# Fitting an antibody Fv to a bacterial HNH endonuclease

The surface this antibody covered on the bacterial HNH endonuclease was a hydrophobic helical face, flanked by loops with exposed backbone and edged with charged side chains.

Target sequence: MRTKNAKAISAAEGRYLAMVKRMPCAVCSKPATEAEPSEAHHIEQGLHFTAIPLCDDCHRGSFNGIHGQRRIWSVLKKTELSCLNETIRALQS

Starting Fv: VH: QVQLVQSGAEVKKPGASVKVSCKASGYTSDSEFIHWVRQAPGQGLEWMGWIYVLQGITNYAQKVQGRVTMTADTSTSTAYMDLRSLRSDDTAVYYCARMNLNFRIDVWGQGTTVTVSS VL: DIVMTQTPLSLSVTPGQPASISCKSSQSLLDSDGKSYLYWYLQKPGQPPQLLIYEASKRASGVPDRFSGSGSGTDFTLKISRVEAEDVGIYYCMQGLEIPYTFGQGTKVEIK

This is the structural model for those sequences.
């Protein structure tokens, strides 16, 4: 018997998500800490290499969050793709 | 309590530059915008631009675009406004002001008088 | 640029009497979040501006309840229910919907 397996993430995907959670918010640059890590927001659900680091306000805040009014995203000229590009570039250094 | 303390008064000749500093104290977050607003003698308030401190991202009013540079040094909690190619109509009191991520400008510096005269 | 127009430009008020200042914007300040990005500031003589009202009608911390803001879209009003000597200065409306942020011309309030 195999219990129905939720889609498993690869070791490489798991390492990427772990790195993302330690990075500053891609929108506002709020530092990540062990007490307050960044949240991994998937641009495309199920595609783990599309995850970007967001603080709780830029992720889920009603005023600033990607799932809310996106005020800070607009003011700072951020898009999900620009944030992903910056995330990948930061990991290359 | 957040306080903004600005550098002292300046007297300049036309064509010179001025750099005004704005030091923040009593606040622990760098997630803020610093606005620069000026007020010519006997006149109203004029927005010059802002800087988002953590990223150094700036936007300038068109009237001063090309002549102004706004910077921030997070290690000293100090923002700067550098205005170049000064003209007599740049004579004003220059204010810095803090805006948090709720988009309220709620703390103002004391102002810096810049006088431009030949 | 959004033009902000205040009326009157000057107001002389007997102490204890109400005052009302109008501010009109050249375009709506109402954003998709249901908020109007209209602010009121008081600049007392020799001082920097201080925030009185944000989101058209919400008082900033420490502002007495004799100050009230109202309006939506393009037409806004600041009311002082009973003017006191400490209320003397120049009142500015400001829009914070889009850059450049712009101010009204100011309304000078004096005690008669």
């Amino acid at each position: 018997m195999r219990t129905k397996n939720a889609k498993a993430i690869s070791a490489a995907e798991g390492r990427y998500l772990a790195m993302v959670k330690r990075m500053p918010c891609a929108v506002c640059s709020k530092p990540a800490t062990e007490a307050e890590p960044s949240e991994a927001h998937h641009i495309e659900q199920g595609l783990h290499f599309t995850a970007i680091p967001l603080c709780d306000d830029c992720h889920r805040g009603s005023f600033n969050g990607i799932h809310g009014q996106r005020r800070i995203w607009s003011v700072l000229k951020k898009t999900e793709l620009s944030c992903l590009n910056e995330t990948i570039r930061a990991l290359q250094s | 309590q957040v306080q903004l303390v600005q550098s002292g008064a300046e007297v300049k000749k036309p064509g010179a530059s001025v750099k005004v500093s704005c030091k923040a104290s009593g606040y622990t977050s760098d997630s803020e915008f610093i606005h620069w607003v000026r007020q010519a003698p006997g006149q109203g308030l004029e927005w010059m631009g802002w800087i988002y401190v953590l990223q150094g991202i700036t936007n300038y009013a068109q009237k001063v675009q090309g002549r102004v540079t706004m910077t921030a040094d997070t290690s000293t909690s100090t923002a700067y406004m550098d205005l170049r190619s000064l003209r007599s109509d740049d004579t004003a009191v220059y204010y810095c002001a803090r805006m948090n991520l709720n988009f309220r400008i709620d703390v103002w510096g004391q102002g810096t008088t810049v006088t431009v005269s030949s | 640029d959004i033009v902000m127009t205040q009326t009157p430009l000057s107001l002389s008020v007997t102490p204890g009497q109400p005052a009302s200042i109008s501010c009109k914007s050249s375009q709506s300040l109402l954003d998709s979040d249901g908020k109007s990005y209209l602010y009121w500031y008081l600049q007392k003589p020799g001082q920097p501006p201080q925030l009185l009202i944000y989101e058209a009608s919400k008082r900033a911390s420490g502002v007495p309840d004799r100050f009230s803001g109202s309006g939506s879209g393009t037409d806004f009003t600041l009311k002082i229910s009973r003017v006191e000597a400490e209320d003397v200065g120049i009142y500015y409306c400001m829009q914070g919907l889009e850059i450049p942020y712009t101010f009204g011309q100011g309304t000078k309030v004096e005690i008669k």

All structures and binding outcomes here were computed, and none was measured. Numbering runs sequentially along each chain, not by an antibody scheme. Antibody residues are marked heavy or light, and unmarked residues belong to the target.

In the starting model, heavy F33, heavy W50 and heavy F103 covered the helix bearing I72, V75 and L76. Heavy Y52 and heavy Q55 hydrogen-bonded to the loop from V27 to S29, and the backbone of heavy L101 bonded to N64. Light D31 formed a salt bridge with R71, light D33 lay against Q69, and light Y37 rested on F63 and R71. This Fv was the first working design.

## 1. Heavy F103L

Heavy F103L was predicted to be damaging. The phenylalanine in CDR-H3 had nestled among F63, R71, I72 and V75, and the leucine variant could not be placed reliably on the target. In this background, the smaller side chain may have filled that space too loosely.

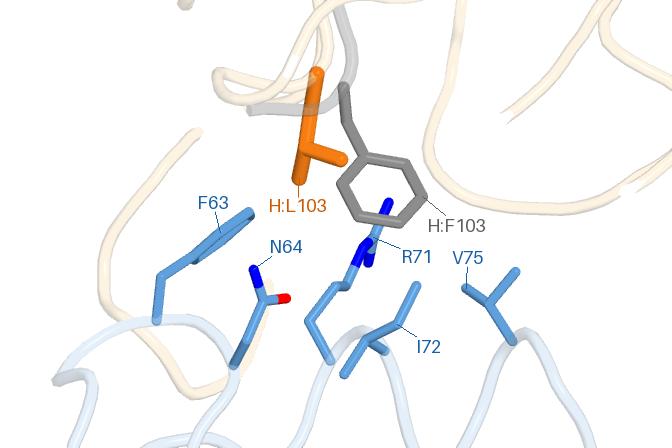
Heavy F103L overlaid on the earlier pose near F63, R71, I72 and V75, with the old side chain gray, the new one orange and target residues blue. Only one of the repeated predictions is pictured each time, with dashes for its possible hydrogen bonds; some don't hold up in repeat predictions, and the text doesn't count them.

## 2. Heavy L101I, light D31N and light S32A

Combining heavy L101I, light D31N and light S32A gave a variant that ranked lower. Its pose was uncertain. The original residues had supplied, respectively, the backbone bond to N64, the salt bridge to R71 and a glancing contact with Q69. Removing the charge opposite R71 was a plausible cost, but no mutation could be singled out.

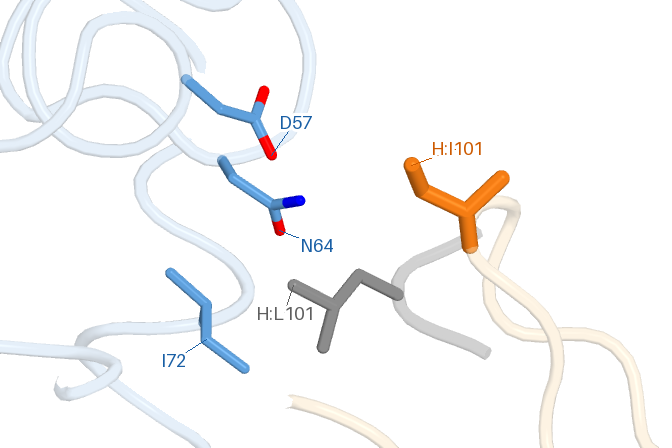
Heavy L101I overlaid on the earlier pose, with target D57, N64 and I72.

## 3. Heavy F33Y

Heavy F33Y was computed to be unfavorable. This CDR-H1 ring had lain across I72, V75 and L76, and with tyrosine no dependable complex emerged. The added hydroxyl probably suited such nonpolar surroundings poorly.

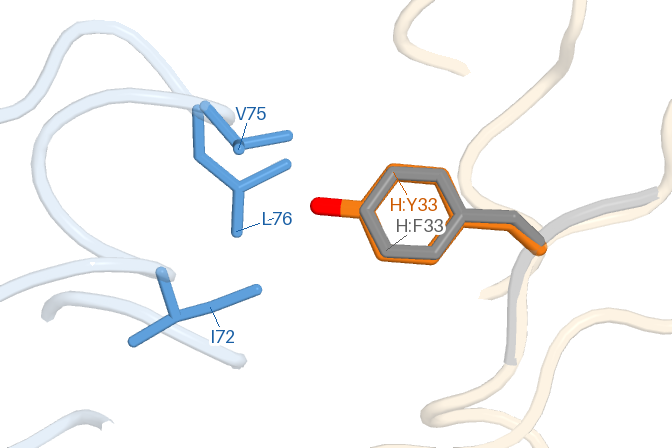
Heavy F33Y overlaid on the earlier pose, beside target I72, V75 and L76.

## 4. Heavy L101I

On its own, heavy L101I ranked lower. The leucine in CDR-H3 had bonded to N64 through its backbone, whereas the variant had no well-defined placement. Isoleucine branches next to the main chain and may have disturbed that geometry.

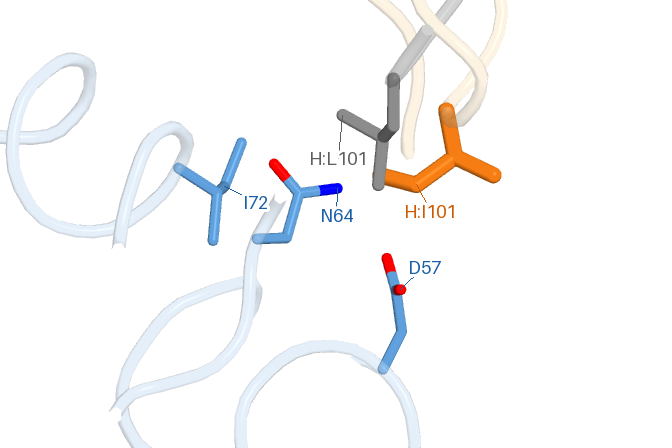
Heavy L101I with target D57, N64 and I72.

## 5. Heavy I57K

Heavy I57K was predicted to be advantageous and entered the working design. The isoleucine in CDR-H2 had only grazed L76, while lysine hydrogen-bonded to its backbone. A long side chain ending in a donor suits the exposed carbonyls at a helix end, and this apparently outweighed the nearby positive charge of K78.

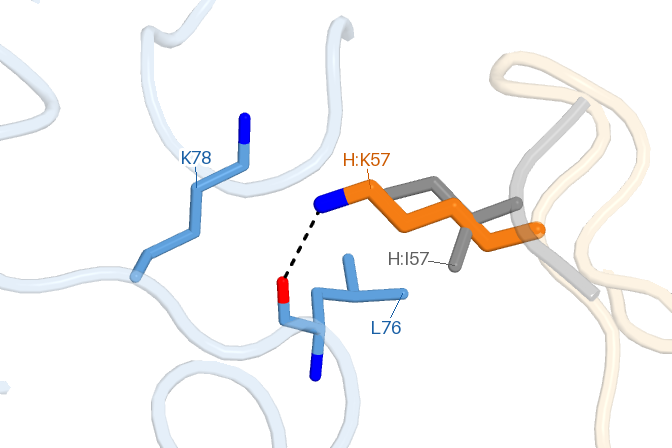
Heavy I57K with target L76 and K78.

## 6. Heavy N102D

Heavy N102D was predicted to be tolerated, with no clear gain, and was not kept. Both side chains merely brushed F63, so the new charge in CDR-H3 seemed to have little to act on.

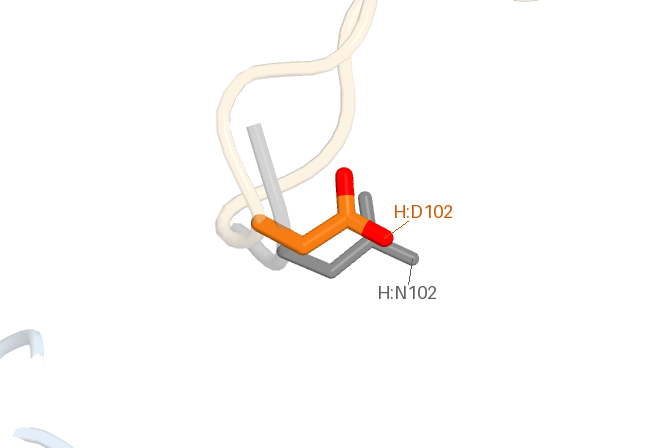
Heavy N102D, with no target residue near enough to draw.

## 7. Heavy Y52F, heavy N102W and light E55M

The variant carrying heavy Y52F, heavy N102W and light E55M ranked far lower. No credible pose was found. Heavy Y52 had pressed against C28 and L76 and bonded to the C28 backbone, while heavy N102 was peripheral and light E55 had no consistent contact. Loss of the tyrosine hydroxyl was a reasonable suspect, though either of the other mutations could have contributed.

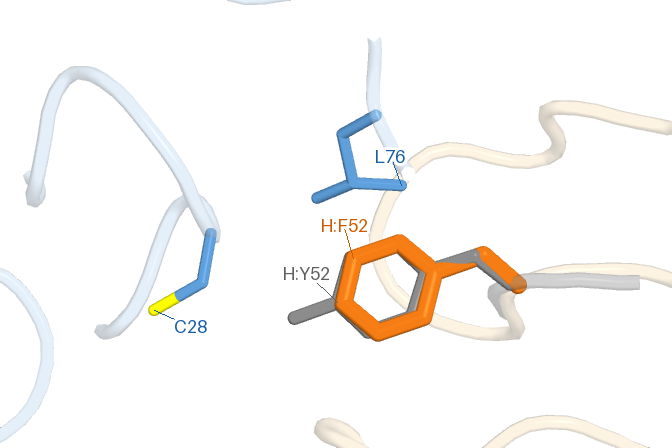
Heavy Y52F with target C28 and L76.

## 8. Heavy Q55L

Heavy Q55L was computed to be strongly unfavorable. The glutamine in CDR-H2 had hydrogen-bonded to S29 and the backbone of V27. A leucine side chain can do neither, which probably explains why the model no longer settled on a pose.

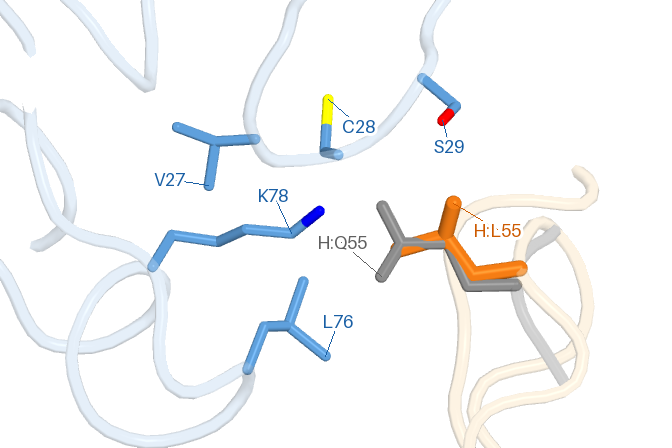
Heavy Q55L with target V27, C28, S29, L76 and K78.

## 9. Heavy S31R

Heavy S31R ranked higher and was carried forward. Serine in CDR-H1 had scarcely reached C28 and K30, but arginine lay along both and formed a salt bridge with D57. Either the added packing or the charge pairing could have helped.

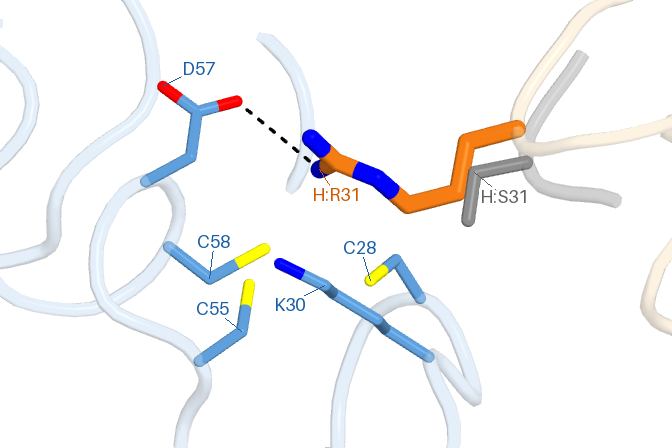
Heavy S31R with target C28, K30, C55, D57 and C58.

## 10. Heavy L54A

Heavy L54A was computed to be favorable and joined the working design. The leucine in CDR-H2 had rested on S29, whereas alanine only skimmed C28 and S29, and heavy R31 lost its salt bridge to D57. These contacts did not explain the gain, though they suggested that the bridge was dispensable.

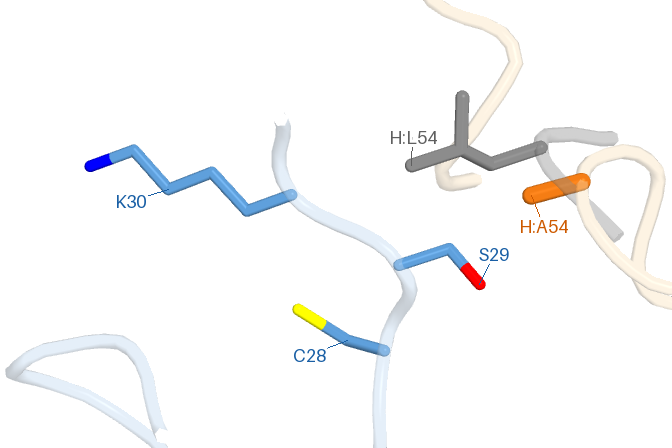
Heavy L54A with target C28, S29 and K30.

## 11. Heavy N102K

With heavy N102K the ranking was about the same, and the working design kept asparagine. Lysine made the same marginal contact with F63. Either charge had now been tolerated here, as expected for a side chain at the fringe of the interface.

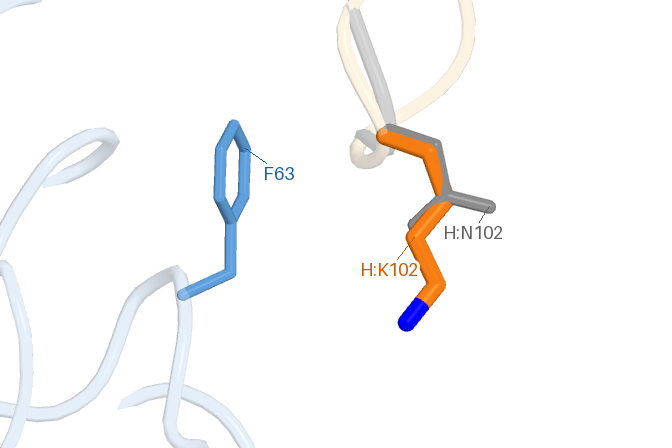
Heavy N102K with target F63.

## 12. Heavy R31I, heavy Q55K and heavy F103L

Together, heavy R31I, heavy Q55K and heavy F103L were predicted to be severely damaging. The replaced residues had covered C28 and K30, bonded to V27 and S29, and filled the space between F63 and the helix. The variant could not be positioned with confidence. A second setback on replacing heavy Q55 was suggestive, but the causes could not be separated.

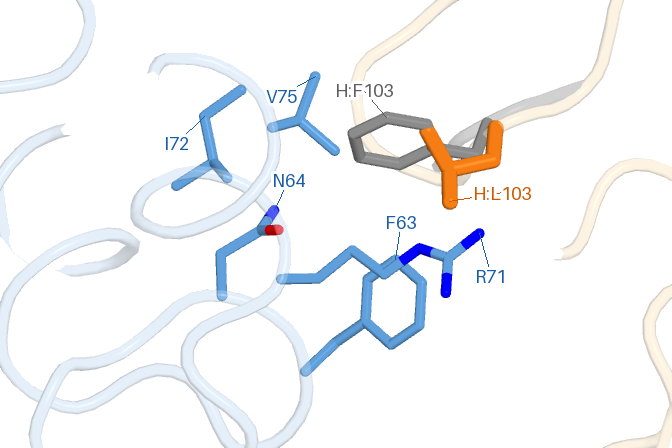
Heavy F103L overlaid on the earlier pose, among target F63, R71, I72 and V75.

## 13. Heavy V53P

Heavy V53P ranked about level with the working design and was not adopted. Neither residue at this CDR-H2 position made lasting contact with the target. Heavy R31 gained contact with S29 while heavy F33 lost it with I72, changes that may have offset each other.

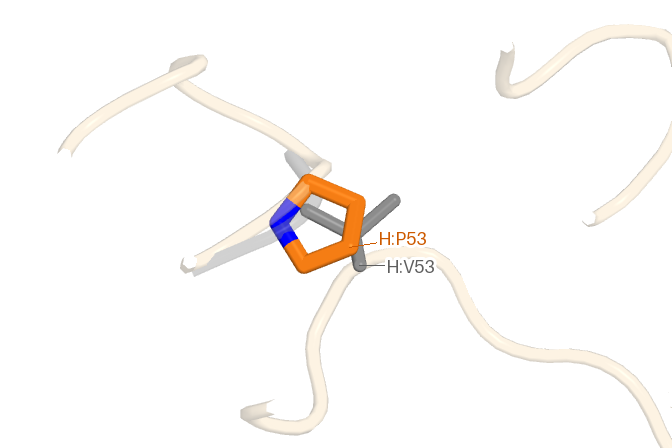
Heavy V53P, with no target residue close enough to show.

## 14. Heavy R31S, heavy Q55L and heavy L101Q

The combination of heavy R31S, heavy Q55L and heavy L101Q ranked far lower. It altered the residues facing C28 and K30, V27 and S29, and N64, and left the pose unresolved. Heavy Q55L had been very damaging alone and could have sufficed, so little was learned about the other two.

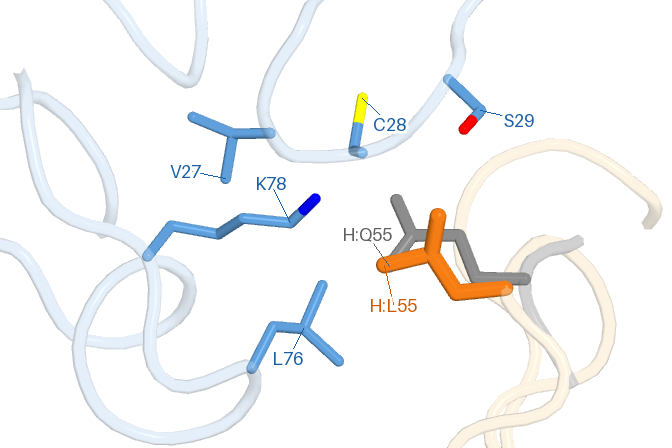
Heavy Q55L overlaid on the earlier pose, near target V27, C28 and S29.

## 15. Heavy L101M

Heavy L101M was predicted to be tolerated, leaving the working design unchanged. Methionine preserved the backbone bond to N64 and added packing against C28 and I72, without a clear benefit. Its unbranched chain seemed to fit where isoleucine had not.

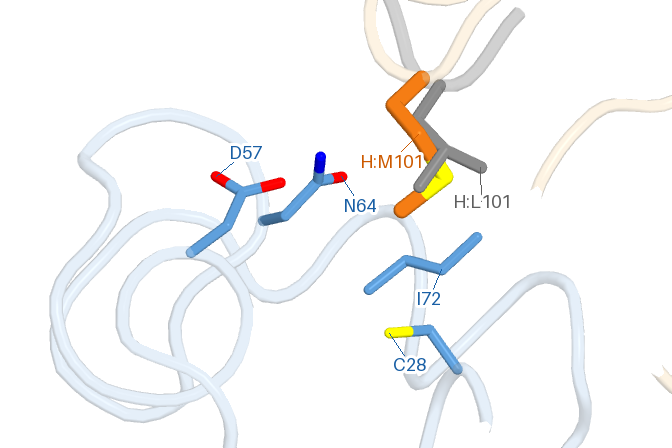
Heavy L101M with target C28, D57, N64 and I72.

## 16. Heavy L101M, heavy F103L and light K35N

Heavy L101M, heavy F103L and light K35N were jointly computed to be favorable, and all three passed into the working design. Heavy M101 again reached C28 and I72 while bonding to N64. Heavy L103 retained the phenylalanine's contacts with F63, R71 and I72 but not V75. Light N35 grazed F63, as the lysine had, and also Q69.

Elsewhere, heavy W50 left V75, light S32 lost a hydrogen bond to Q69, and heavy K57 no longer sat near the like charge of K78.

Heavy F103L had been damaging in the starting Fv and heavy L101M neutral alone, so context evidently mattered. Methionine may have compensated for the smaller leucine around I72, but light K35N or the mutations adopted earlier could also have been responsible.

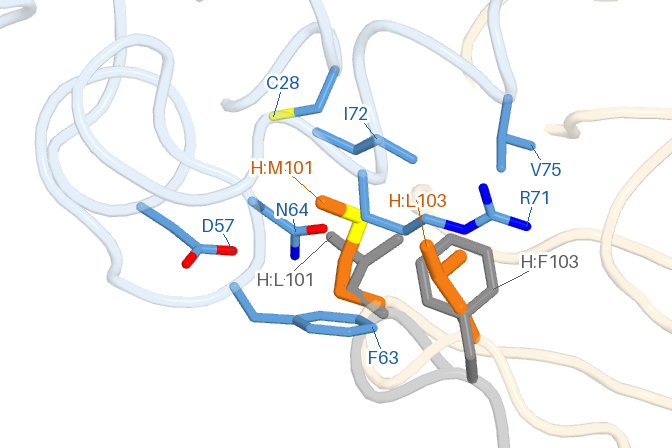
Heavy F103L and heavy L101M with target C28, F63, N64, R71, I72 and V75.

## 17. Heavy F33Y, heavy L103V and light Y37D

A variant with heavy F33Y, heavy L103V and light Y37D was predicted to be highly damaging. It yielded no trustworthy pose. Heavy F33Y had already been unfavorable against I72, V75 and L76, and the other two mutations shortened side chains lying on F63 and R71. Together they probably eroded the hydrophobic center of the interface.

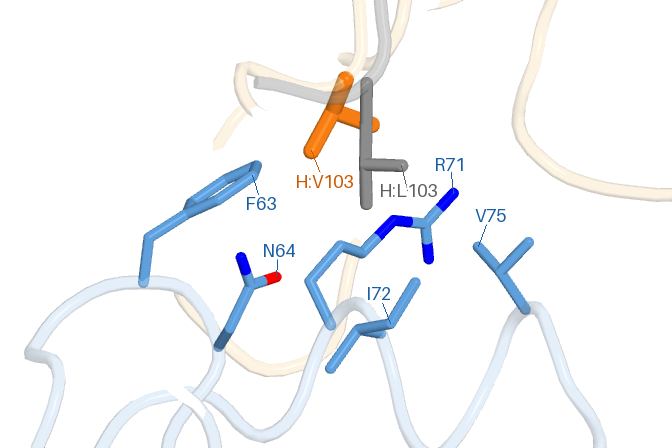
Heavy L103V overlaid on the earlier pose, with target F63, R71, I72 and V75.

## 18. Heavy Y52W

Heavy Y52W ranked far lower. Tryptophan still touched C28 but lost the bond to its backbone and exchanged L76 for I72, and the pose shifted. Heavy R31 left C28 and K30, and heavy F33 left V75. New contacts from heavy W50 to V75 and heavy Q55 to K30, along with a restored salt bridge from heavy R31 to D57, did not compensate. The larger ring apparently could not reproduce the tyrosine's fit between loop and helix.

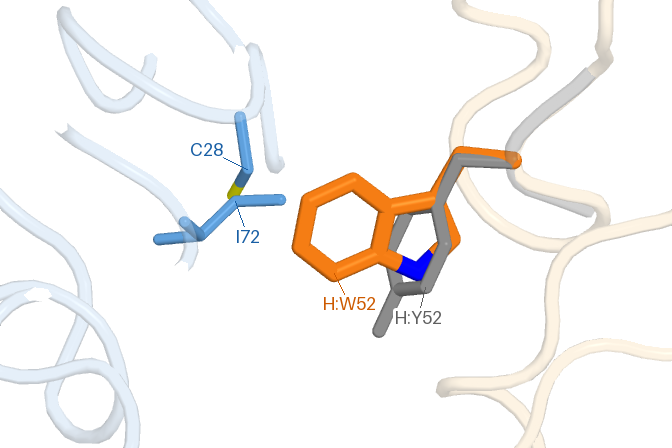
Heavy Y52W with target C28 and I72, the earlier antibody overlaid on the new pose.

## The final design

The best design was variant 16, which ranked far higher than the start and had a confidently predicted interface. It carried heavy S31R, heavy L54A, heavy I57K, heavy L101M, heavy F103L and light K35N.

Final Fv: VH: QVQLVQSGAEVKKPGASVKVSCKASGYTSDREFIHWVRQAPGQGLEWMGWIYVAQGKTNYAQKVQGRVTMTADTSTSTAYMDLRSLRSDDTAVYYCARMNMNLRIDVWGQGTTVTVSS VL: DIVMTQTPLSLSVTPGQPASISCKSSQSLLDSDGNSYLYWYLQKPGQPPQLLIYEASKRASGVPDRFSGSGSGTDFTLKISRVEAEDVGIYYCMQGLEIPYTFGQGTKVEIK

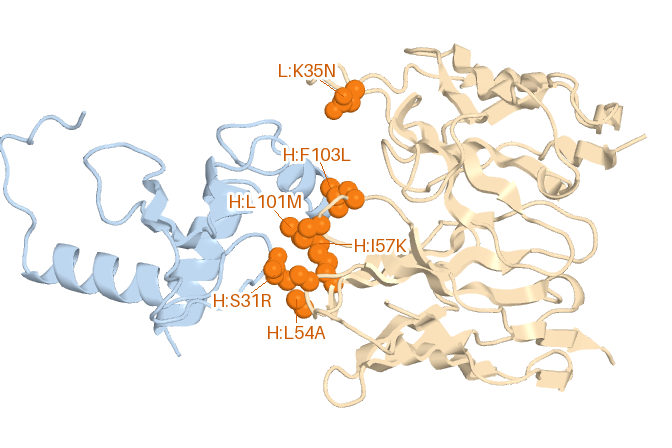
The whole final complex, with the target pale blue, the antibody pale orange and side chains that differ from the start as orange spheres.

## What this target wants from a binder

The predictions favored a nonpolar center: phenylalanine at heavy 33 over I72, V75 and L76, and hydrophobic side chains at heavy 101 and 103 around I72 and F63. Methionine and leucine served best there, in a design that also carried light K35N. On the light chain, R71 was held by the acid of light D31, the ring of light Y37 and the backbones of light G96 and light L97, though none was tested alone.

Around that center, the predictions favored hydrogen bonds to the target's backbone, from tyrosine at heavy 52 to C28, glutamine at heavy 55 to V27 and lysine at heavy 57 to L76. They also preferred a long arginine at heavy 31, despite neighboring K30, and a small alanine at heavy 54. Heavy 53 accepted proline and heavy 102 either charge, without gain.

The changes predicted to be worth avoiding were a hydroxyl at heavy 33, a bulkier ring at heavy 52, a nonpolar replacement at heavy 55, branching near the backbone at heavy 101, and shrinking heavy 103 without accompanying mutations.